The target, a CheY chemotaxis protein or CheY-like receiver domain from Rhodobacterales: MNAHVPTPTAQNVLNIILIEDDDGDAKAVLRALSQSRIANPVHRMRDGIEALAFLRGEGATRPPEHYVVLLDINMPRMNGHEFMAELRNDPRLNRAVVFMLSTSRDETDIARAYDKNVAGYVLKGNAGMDFLRLINGVEHFWRIVVLPDMTQPGQPRGG

The starting design, a 90-residue minibinder: SMLEEFNKALEEILEEAVGKGLNEEEVKKLIDEKLSKFEVTEEMRDALIKFFVLSAEEGDEGLGKELLNMMMHIIDRYPDEVAKHVKPKQ

In silico complex, binder last:
């Protein structure tokens, strides 16, 4: 018998919501994240409708408390624009941090012209390095603003 | 607003830190100068130093702008939480 330590990802409270319809692209993104040793839990959704249902708690699995969204720029007709509008109009979801996934830098430049409501852009073929650069670049800021490490001892929940 | 002024100061810091390739000591000095009208917690100051030093070391102005836009996006979505760390001086 050995003592079980909680899963290696327990120290990473940030979850990744991957919205990607194409199985090949999703696998490539997941492989790139794994190759960069990103241990954050990944929840893959095929489209914005599925993602919204998950984040709203309408599915069988509870949504994570802390997450970022990786949103495929080339989604089907409920595209990133419609997803973002739903997200920003929901009081429980309107703070969500969204990165756009693109296949090329040209695609990224086009997306910037259309959507300024995203926090950044990730190339699918470089997703691990891009994610690390974005997260590591602002990680301390993120931790003190979005993910405070401590609540005061004895603070009742409900206030 | 205070946070709009804070965001503008952050943009100025990035432009100078990356444009001149500032080292850590120069970044600390620039942060203290540009944020002199604010009271900033030690945690926030340390986070900003780390961010701007990394950006200056990378030397990629486009990437630095993208990361700063991410930071300012979070500021816009979490104003009360940021206000715990950034206040105007009296």
């Amino acid at each position: 018998m050995n003592a079980h330590v909680p899963t290696p990802t327990a120290q990473n409270v940030l979850n990744i919501i991957l919205i990607e319809d194409d199985d090949g692209d999703a696998k490539a993104v997941l492989r790139a994240l794994s190759q960069s040793r990103i241990a954050n839990p990944v929840h893959r959704m095929r489209d914005g409708i599925e993602a919204l249902a998950f984040l709203r708690g309408e599915g069988a699995t509870r949504p994570p408390e802390h997450y970022v969204v990786l949103l495929d720029i080339n989604m089907p007709r409920m595209n990133g624009h419609e997803f973002m509008a739903e997200l920003r109009n929901d009081p429980r979801l309107n703070r969500a941090v969204v990165f756009m996934l693109s296949t090329s830098r040209d695609e990224t430049d086009i997306a910037r012209a259309y959507d300024k409501n995203v926090a950044g852009y990730v190339l699918k073929g470089n997703a691990g390095m891009d994610f690390l650069r974005l997260i590591n670049g602002v990680e301390h800021f993120w931790r003190i603003v979005v993910l405070p490490d401590m609540t005061q001892p004895g603070q009742p929940r409900g206030g | 607003s205070m946070l709009e002024e804070f965001n503008k100061a952050l943009e100025e810091i990035l432009e100078e830190a990356v444009g001149k390739g500032l080292n850590e000591e120069e970044v600390k000095k620039l942060i203290d100068e540009k944020l002199s009208k604010f009271e900033v917690t030690e945690e926030m100051r340390d986070a900003l130093i780390k961010f701007f030093v990394l950006s200056a070391e990378e030397g990629d102005e486009g990437l630095g702008k993208e990361l700063l836009n991410m930071m300012m996006h979070i500021i816009d979505r979490y104003p009360d939480e940021v206000a715990k760390h950034v206040k105007p001086k009296q």

The site centered on a target helix presenting Leu134, Val138, Phe141 and Trp142, together with nearby Phe99 and Tyr121 on strands and the loops around Arg95 and Ala119. The binder covered it with helices 3 and 4, while helix 5 reached target Ile144 and Val145. Every structure and binding outcome here was computed, and none was measured. Each variant was built on the best design so far, called the parent, and all edits were to the binder.

## Variant 1: position 77

The edit p.Arg77Glu reversed a charge on helix 4. Arg77 had rested against target Arg88, despite their like charges, and hydrogen-bonded to Asn117 and, through its own backbone, Arg95. When this edit was modeled, the complex was strongly destabilized.

The pose shifted, and Glu77 lost those contacts and ended up near target Glu65. Repulsion between the two acids may have contributed.

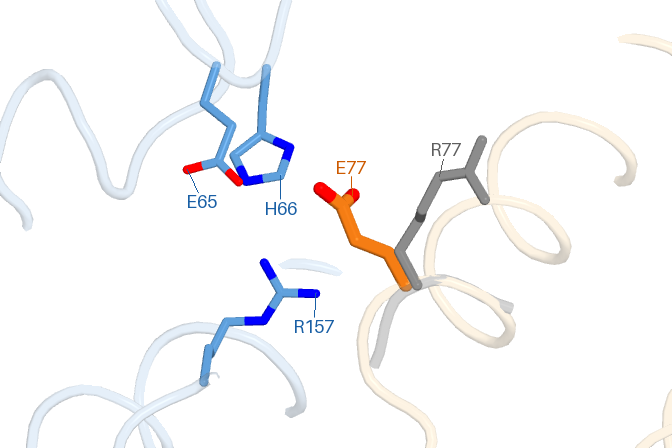
The p.Arg77Glu edit, with the old binder laid onto the new pose, the old side chain gray, the new one orange, and target Glu65, His66 and Arg157 blue. Here and below, any dashes link polar atoms that lie close in one sampled model; only those that persist from model to model count as bonds in the text.

## Variant 2: positions 50, 54 and 66

This variant combined p.Lys50Tyr, p.Leu54Tyr and p.Glu66Gln. On the target, Lys50 had hydrogen-bonded to His140, Leu54 had grazed Gly137, and Glu66 had made a salt bridge to Arg112 and a hydrogen bond to the Tyr121 backbone. With these edits present, the binder's hold was predicted to tighten, and this became the parent.

Tyr50 still lay against target His140, while Tyr54 covered Asn136 and Gly137 and hydrogen-bonded to the Arg133 backbone. Gln66 gave up the salt bridge, kept the hydrogen bond and settled against target Gly120, Tyr121 and Leu134. Broader packing probably helped, though no single edit could be credited.

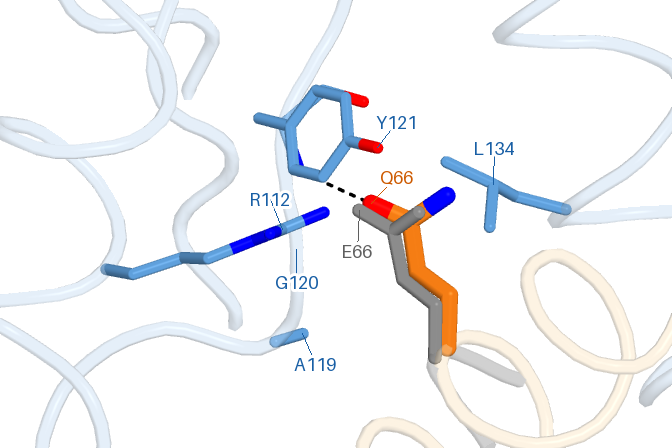
The p.Glu66Gln edit beside target Arg112, Gly120, Tyr121 and Leu134.

## Variant 3: positions 47 and 67

Next came p.Ala47Gly and p.Leu67Phe. Ala47 had sat against target His140 and Phe141, and Leu67 against Leu134. For this variant, expected binding was much weaker than the parent's.

Gly47 hardly reached the target, Phe67 gained no new partner, and binder Tyr54 lost its hydrogen bond. Glycine removes a methyl group and tends to weaken helices, while the larger ring may have crowded its neighbors. Either could have been responsible.

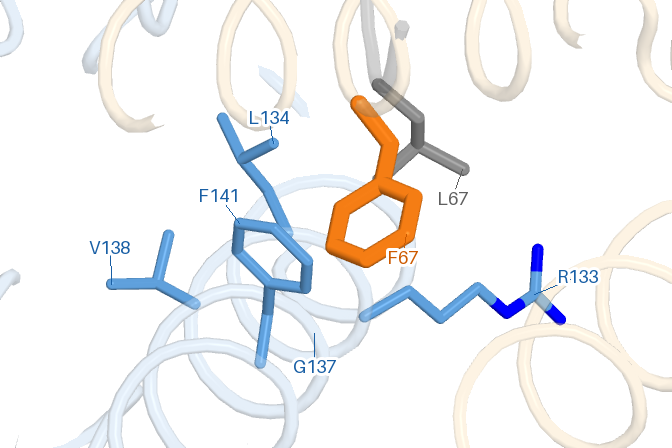
The p.Leu67Phe edit with target Leu134, Gly137 and Val138.

## Variant 4: positions 43, 67 and 77

The edits were p.Glu43Asp, p.Leu67Tyr and p.Arg77Lys. On the target, Glu43 had touched Ile144, Leu67 had touched Leu134, and Arg77 had engaged Arg88, Asn94 and Arg95. Modeling them together destabilized the complex.

Asp43 kept its contact, Tyr67 added target Arg133, and Lys77 retained only packing against Arg95. Binder Leu63 and Met70 each lost a contact, perhaps because the bulkier ring displaced them, but the edits were not separated.

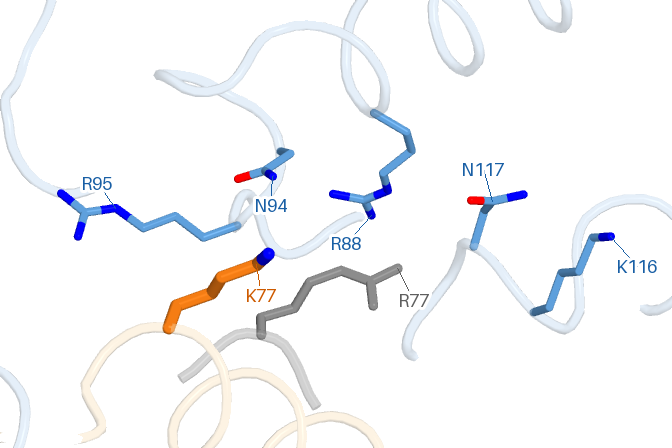
The p.Arg77Lys edit near target Arg88, Asn94 and Arg95.

## Variant 5: positions 51 and 85

Here p.Phe51Asn and p.His85Asp replaced rings that had rested on target Val138 and Ile144, respectively. With both in place, the binder's grip was predicted to loosen sharply.

Both shorter side chains only skimmed the target, and the pose moved. Putting a polar amide where phenylalanine had covered hydrophobic surface was a plausible cost, although Asp85 may have shared the blame.

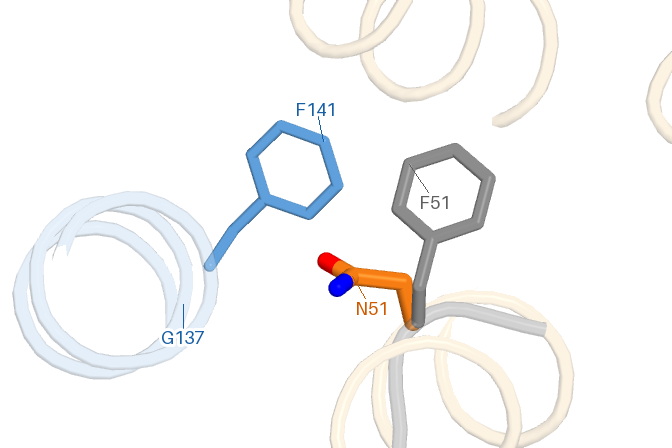
The p.Phe51Asn edit by target Gly137 and Phe141, with the old binder overlaid on the new pose.

## Variant 6: positions 77 and 78

This variant paired p.Arg77Lys with p.Tyr78Lys. Arg77 had contacted target Arg88, Asn94 and Arg95, while Tyr78, in the following loop, had spanned target Arg95, Val145 and Val146. Binding was expected to be weaker than the parent's.

In a shifted pose, Lys77 merely brushed target Glu65, and Lys78 kept the valines but not Arg95. Losing the hold on that target loop from both positions likely mattered.

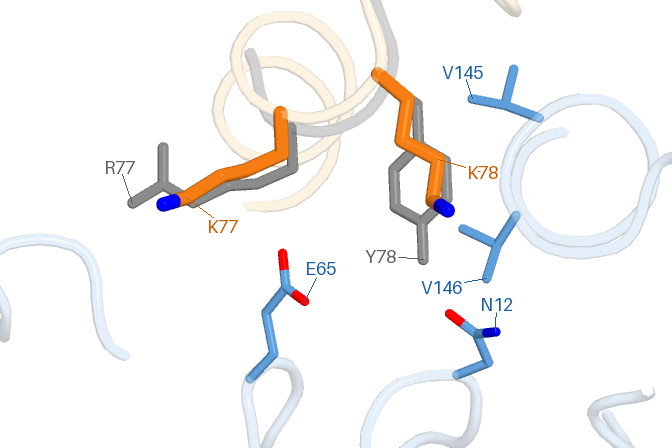
The p.Arg77Lys and p.Tyr78Lys edits with target Glu65, Val145 and Val146, the old binder laid onto the new pose.

## Variant 7: positions 51, 69 and 81

The edits were p.Phe51Leu, p.Asn69Leu and p.Glu81Ala. On the target, Phe51 had met Val138, Asn69 had hydrogen-bonded to the backbone of Val118 and Ala119, and Glu81 had formed a salt bridge with Arg95. Once these were modeled, the complex was far less stable.

Leu51 had no consistent contact, Leu69 just reached target Ala119, and Ala81 lay against Val145 and Asp149. The loss probably reflected some mix of poorer packing and missing polar interactions, which leucine and alanine side chains cannot supply.

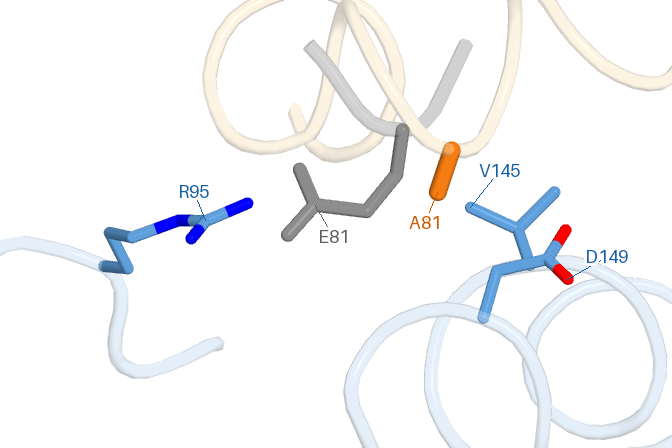
The p.Glu81Ala edit among target Arg95, Val145 and Asp149.

## Variant 8: positions 51, 54 and 73

This one carried p.Phe51Tyr, p.Tyr54His and p.His73Ile. Phe51 had touched target Val138, and Tyr54 had engaged Arg133, Asn136 and Gly137. His73 had lain along target Asn117 to Ala119, hydrogen-bonding to the Lys116 backbone. With these edits, the predicted hold was much looser.

The binder shifted, and Ile73 left that loop for target Arg95. Tyr51 touched target Gly137 and Val138, while His54 kept only Arg133. Losing histidine's polar fit to the loop was one possible cause.

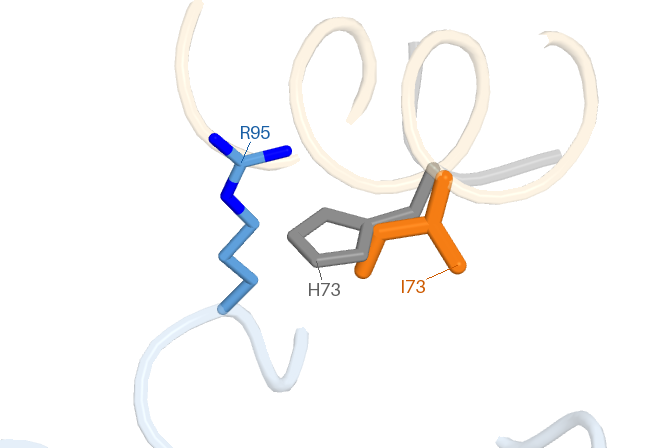
The p.His73Ile edit and target Arg95, with the old binder superimposed on the new pose.

## Variant 9: position 70

The single edit p.Met70Phe changed a helix 4 residue nestled among target Phe99, Ala119, Leu134, Val138 and Trp142. For this variant, expected binding was stronger than the parent's, and the edit was carried forward.

Phe70 kept all those partners and also reached target Val97 and Ile135. The broad, rigid ring probably filled the hydrophobic pocket between strand and helix more completely than flexible methionine.

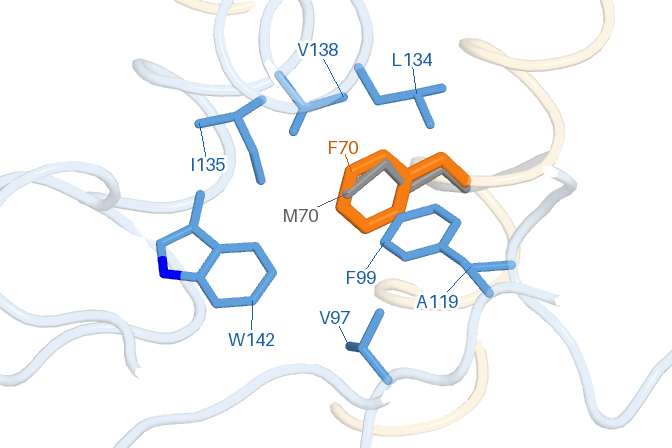
The p.Met70Phe edit among target Val97, Phe99, Ile135, Val138 and Trp142.

## Variant 10: position 77

Now p.Arg77Lys was tried alone. In this parent, Arg77 had sat near target Arg88 and hydrogen-bonded with Arg95 and Lys116. When the edit was modeled, the complex was essentially unaffected, and the parent stayed.

Lys77 leaned on target Arg88, and its backbone still bonded to Arg95. This suggested that the accompanying edits mattered in variants 4 and 6, though their parent differed.

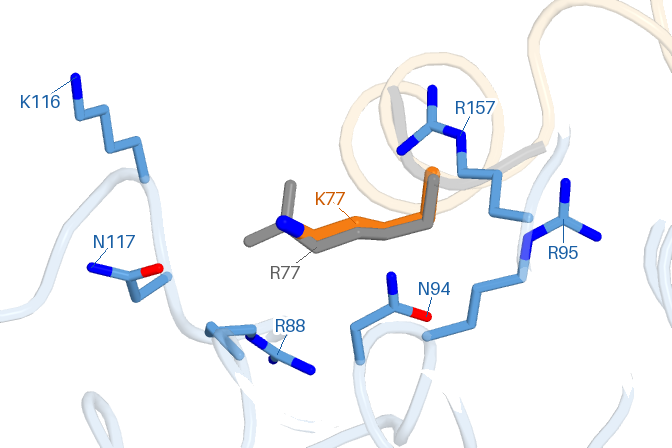
The p.Arg77Lys edit with target Arg88, Arg95, Lys116 and Asn117.

## Variant 11: positions 66 and 69

The edits p.Gln66Arg and p.Asn69Lys both fell on helix 4. Gln66 had contacted target Gly120, Tyr121 and Leu134, and Asn69 had bonded to the backbone of Val118 and Ala119. With both present, the hold was predicted to tighten, making this the new parent.

Arg66 preserved the hydrogen bond to the target's Tyr121 backbone and formed a salt bridge with Asp130, despite nearby Arg105. Lys69 traded its hydrogen bonds for packing against target Tyr114 and Ala119. Longer reach may have helped at either position.

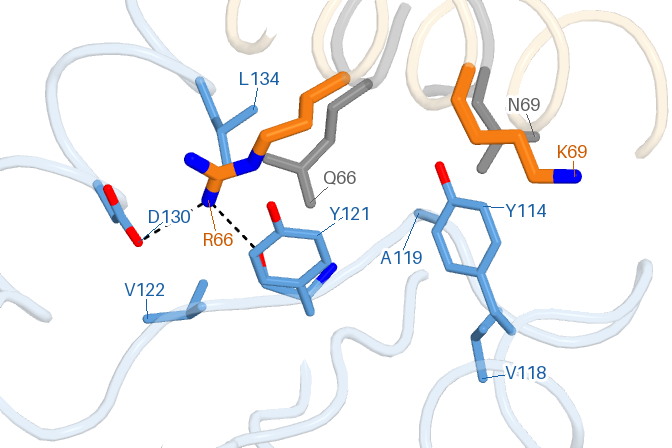
The p.Gln66Arg and p.Asn69Lys edits facing target Tyr114, Ala119, Tyr121 and Asp130.

## Variant 12: positions 50 and 74

Next were p.Tyr50Gln and p.Ile74Tyr. Tyr50 had rested on target His140, and Ile74 on Phe141 and Trp142. Binding was expected to fall far below the parent's.

Gln50 hydrogen-bonded to the target backbone at Asn136 and His140, and Tyr74 touched Trp142 and Val146. However, the pose shifted and binder Phe70 lost target Phe99. Tyrosine may have been too bulky at position 74, though it was not tested alone.

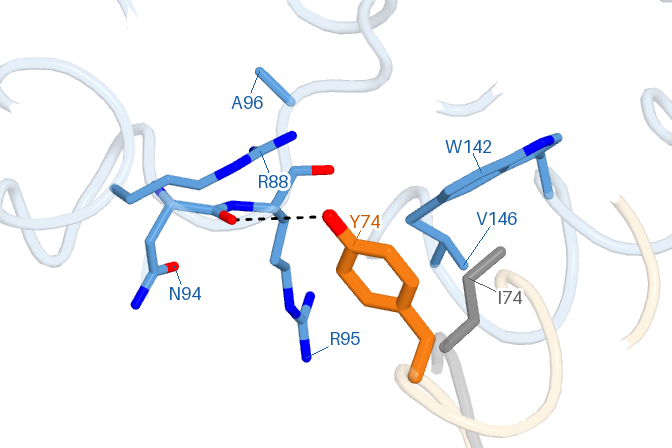
The p.Ile74Tyr edit near target Arg95, Trp142 and Val146, with the old binder overlaid on the new pose.

## Variant 13: positions 50, 66 and 75

This variant combined p.Tyr50Leu, p.Arg66His and p.Ile75Lys. On the target, Tyr50 had touched His140, Arg66 had engaged Tyr121 and Asp130, and Ile75 had met Phe141. In the model, these edits destabilized the complex.

The pose moved, although Leu50 kept its partner. His66 lay against target Gly120 and Tyr121 without the salt bridge or hydrogen bond, and Lys75 made no lasting contact. Those losses apparently outweighed a new salt bridge from binder Glu57 to target Arg133.

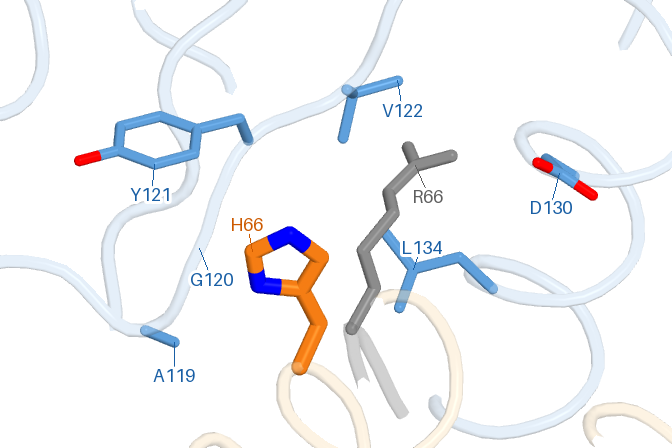
The p.Arg66His edit beside target Gly120, Tyr121 and Asp130.

## Variant 14: position 70

The reversion p.Phe70Met removed the ring from the target pocket lined by Val97, Phe99, Ala119, Leu134, Ile135, Val138 and Trp142. With methionine back, the hold was predicted to loosen.

Met70 reached only target Phe99, Leu134 and Val138. This mirrored variant 9 and supported the idea that filling the pocket mattered.

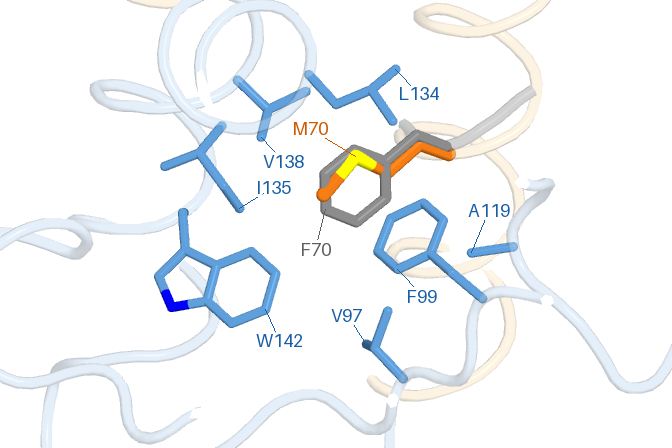
The p.Phe70Met edit among target Val97, Phe99, Leu134, Ile135 and Val138.

## Variant 15: positions 51, 67 and 69

The edits were p.Phe51Tyr, p.Leu67Trp and p.Lys69Leu. On the target, Phe51 had covered Gly137 and Val138, Leu67 had met Leu134 and Gly137, and Lys69 had touched Tyr114 and Ala119. Expected binding was much weaker than the parent's.

Tyr51 retained only target Gly137, and Trp67 and Leu69 made just glancing contacts. The larger aromatics may have fitted poorly against the target helix, since extra bulk came with less contact.

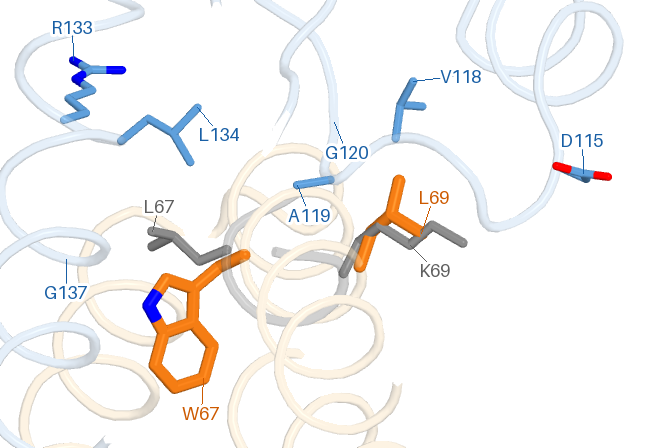
The p.Leu67Trp and p.Lys69Leu edits with target Ala119, Leu134 and Gly137.

## Variant 16: positions 66, 70 and 85

Here p.Arg66Tyr, p.Phe70Asn and p.His85Leu came together. Arg66 had held target Tyr121 and Asp130, Phe70 had filled the pocket, and His85 had touched target Ile144. When they were modeled, the complex was severely destabilized.

The binder could not be placed reliably, so no new contacts could explain the result. A small polar residue in the hydrophobic pocket was a reasonable suspect, but an unproven one.

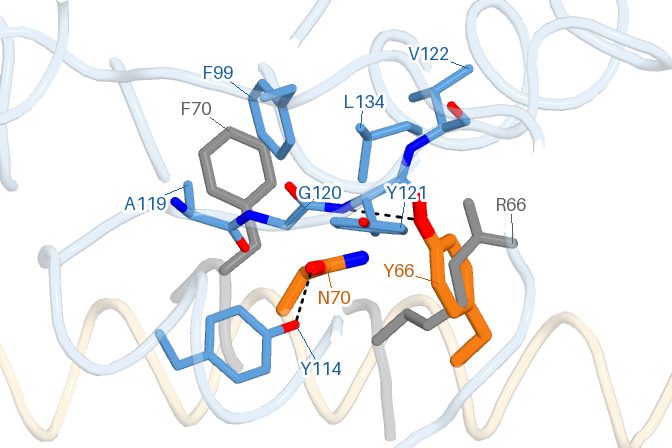
The p.Phe70Asn and p.Arg66Tyr edits with target Phe99, Tyr121 and Leu134.

## Variant 17: position 75

The edit p.Ile75Val trimmed a side chain that had touched target Phe141. With valine present, the grip was predicted to stay about the same, and the parent was kept.

Val75 still reached that ring, so isoleucine's extra carbon seemed dispensable.

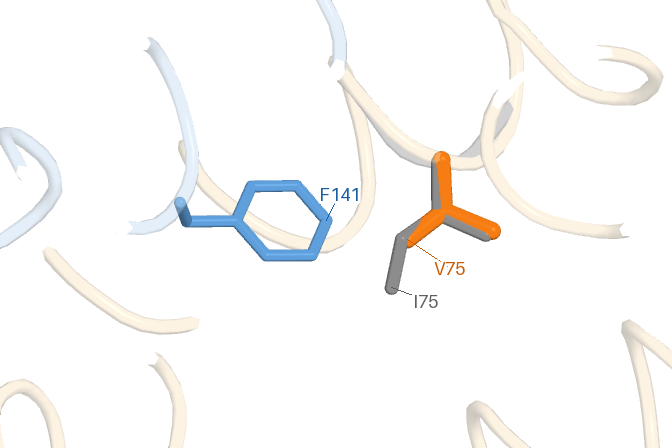
The p.Ile75Val edit next to target Phe141.

## Variant 18: position 77

The edit p.Arg77Met removed the charge from a residue that had lain against target Arg88 and Arg95 and hydrogen-bonded to Asn117. Expected binding was on par with the parent's, and the edit was not adopted.

Met77 lost the bond to target Asn117 but kept the packing and its own backbone bond to Arg95. A long, nonacidic side chain appeared to be enough here.

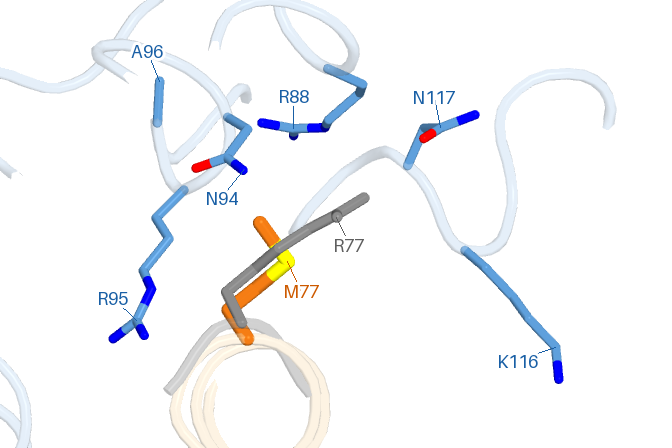
The p.Arg77Met edit near target Arg88, Arg95 and Asn117.

## The resulting design

The best design came from variant 11 and carried p.Lys50Tyr, p.Leu54Tyr, p.Glu66Arg (by way of glutamine), p.Asn69Lys and p.Met70Phe. Its interface was modeled with confidence, and it was predicted to bind far better than the starting design.

Its sequence: SMLEEFNKALEEILEEAVGKGLNEEEVKKLIDEKLSKFEVTEEMRDALIYFFVYSAEEGDEGLGKRLLKFMMHIIDRYPDEVAKHVKPKQ

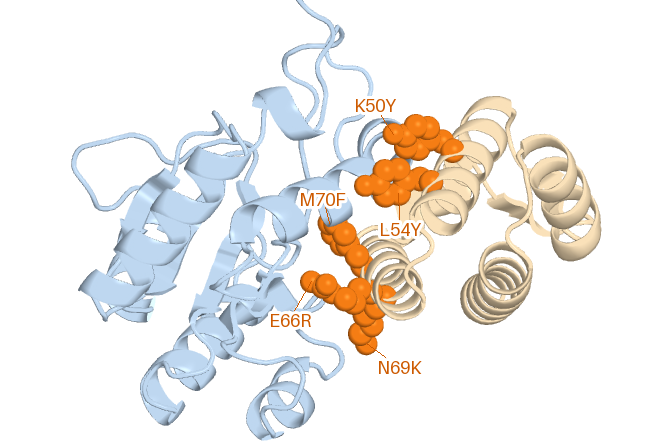
The whole final complex, with the target pale blue, the binder pale orange and side chains that differ from the start as orange spheres.

## What the predictions favored

The clearest preference was for phenylalanine over methionine at binder position 70, in the pocket around target Phe99 and Trp142, shown by single edits in both directions. Around it, the best design kept a hydrophobic face of Ala47, Phe51, Leu67 and Ile74 against the target helix, with isoleucine or valine serving at position 75.

At the rim, on evidence from combined edits, the predictions favored tyrosines at binder positions 50 and 54, Arg66 reaching target Asp130 and the Tyr121 backbone, and Lys69 lying against target Tyr114. Binder His73 and Tyr78 held the target loops, while position 77 accepted arginine, lysine or methionine.

The firmest thing to avoid was glutamate at binder position 77. Less certainly, because these edits never came alone, the predictions also disfavored replacing Phe51, putting aromatics at 67 or 74, and introducing glycine at 47, asparagine at 70 or lysine at 75 or 78.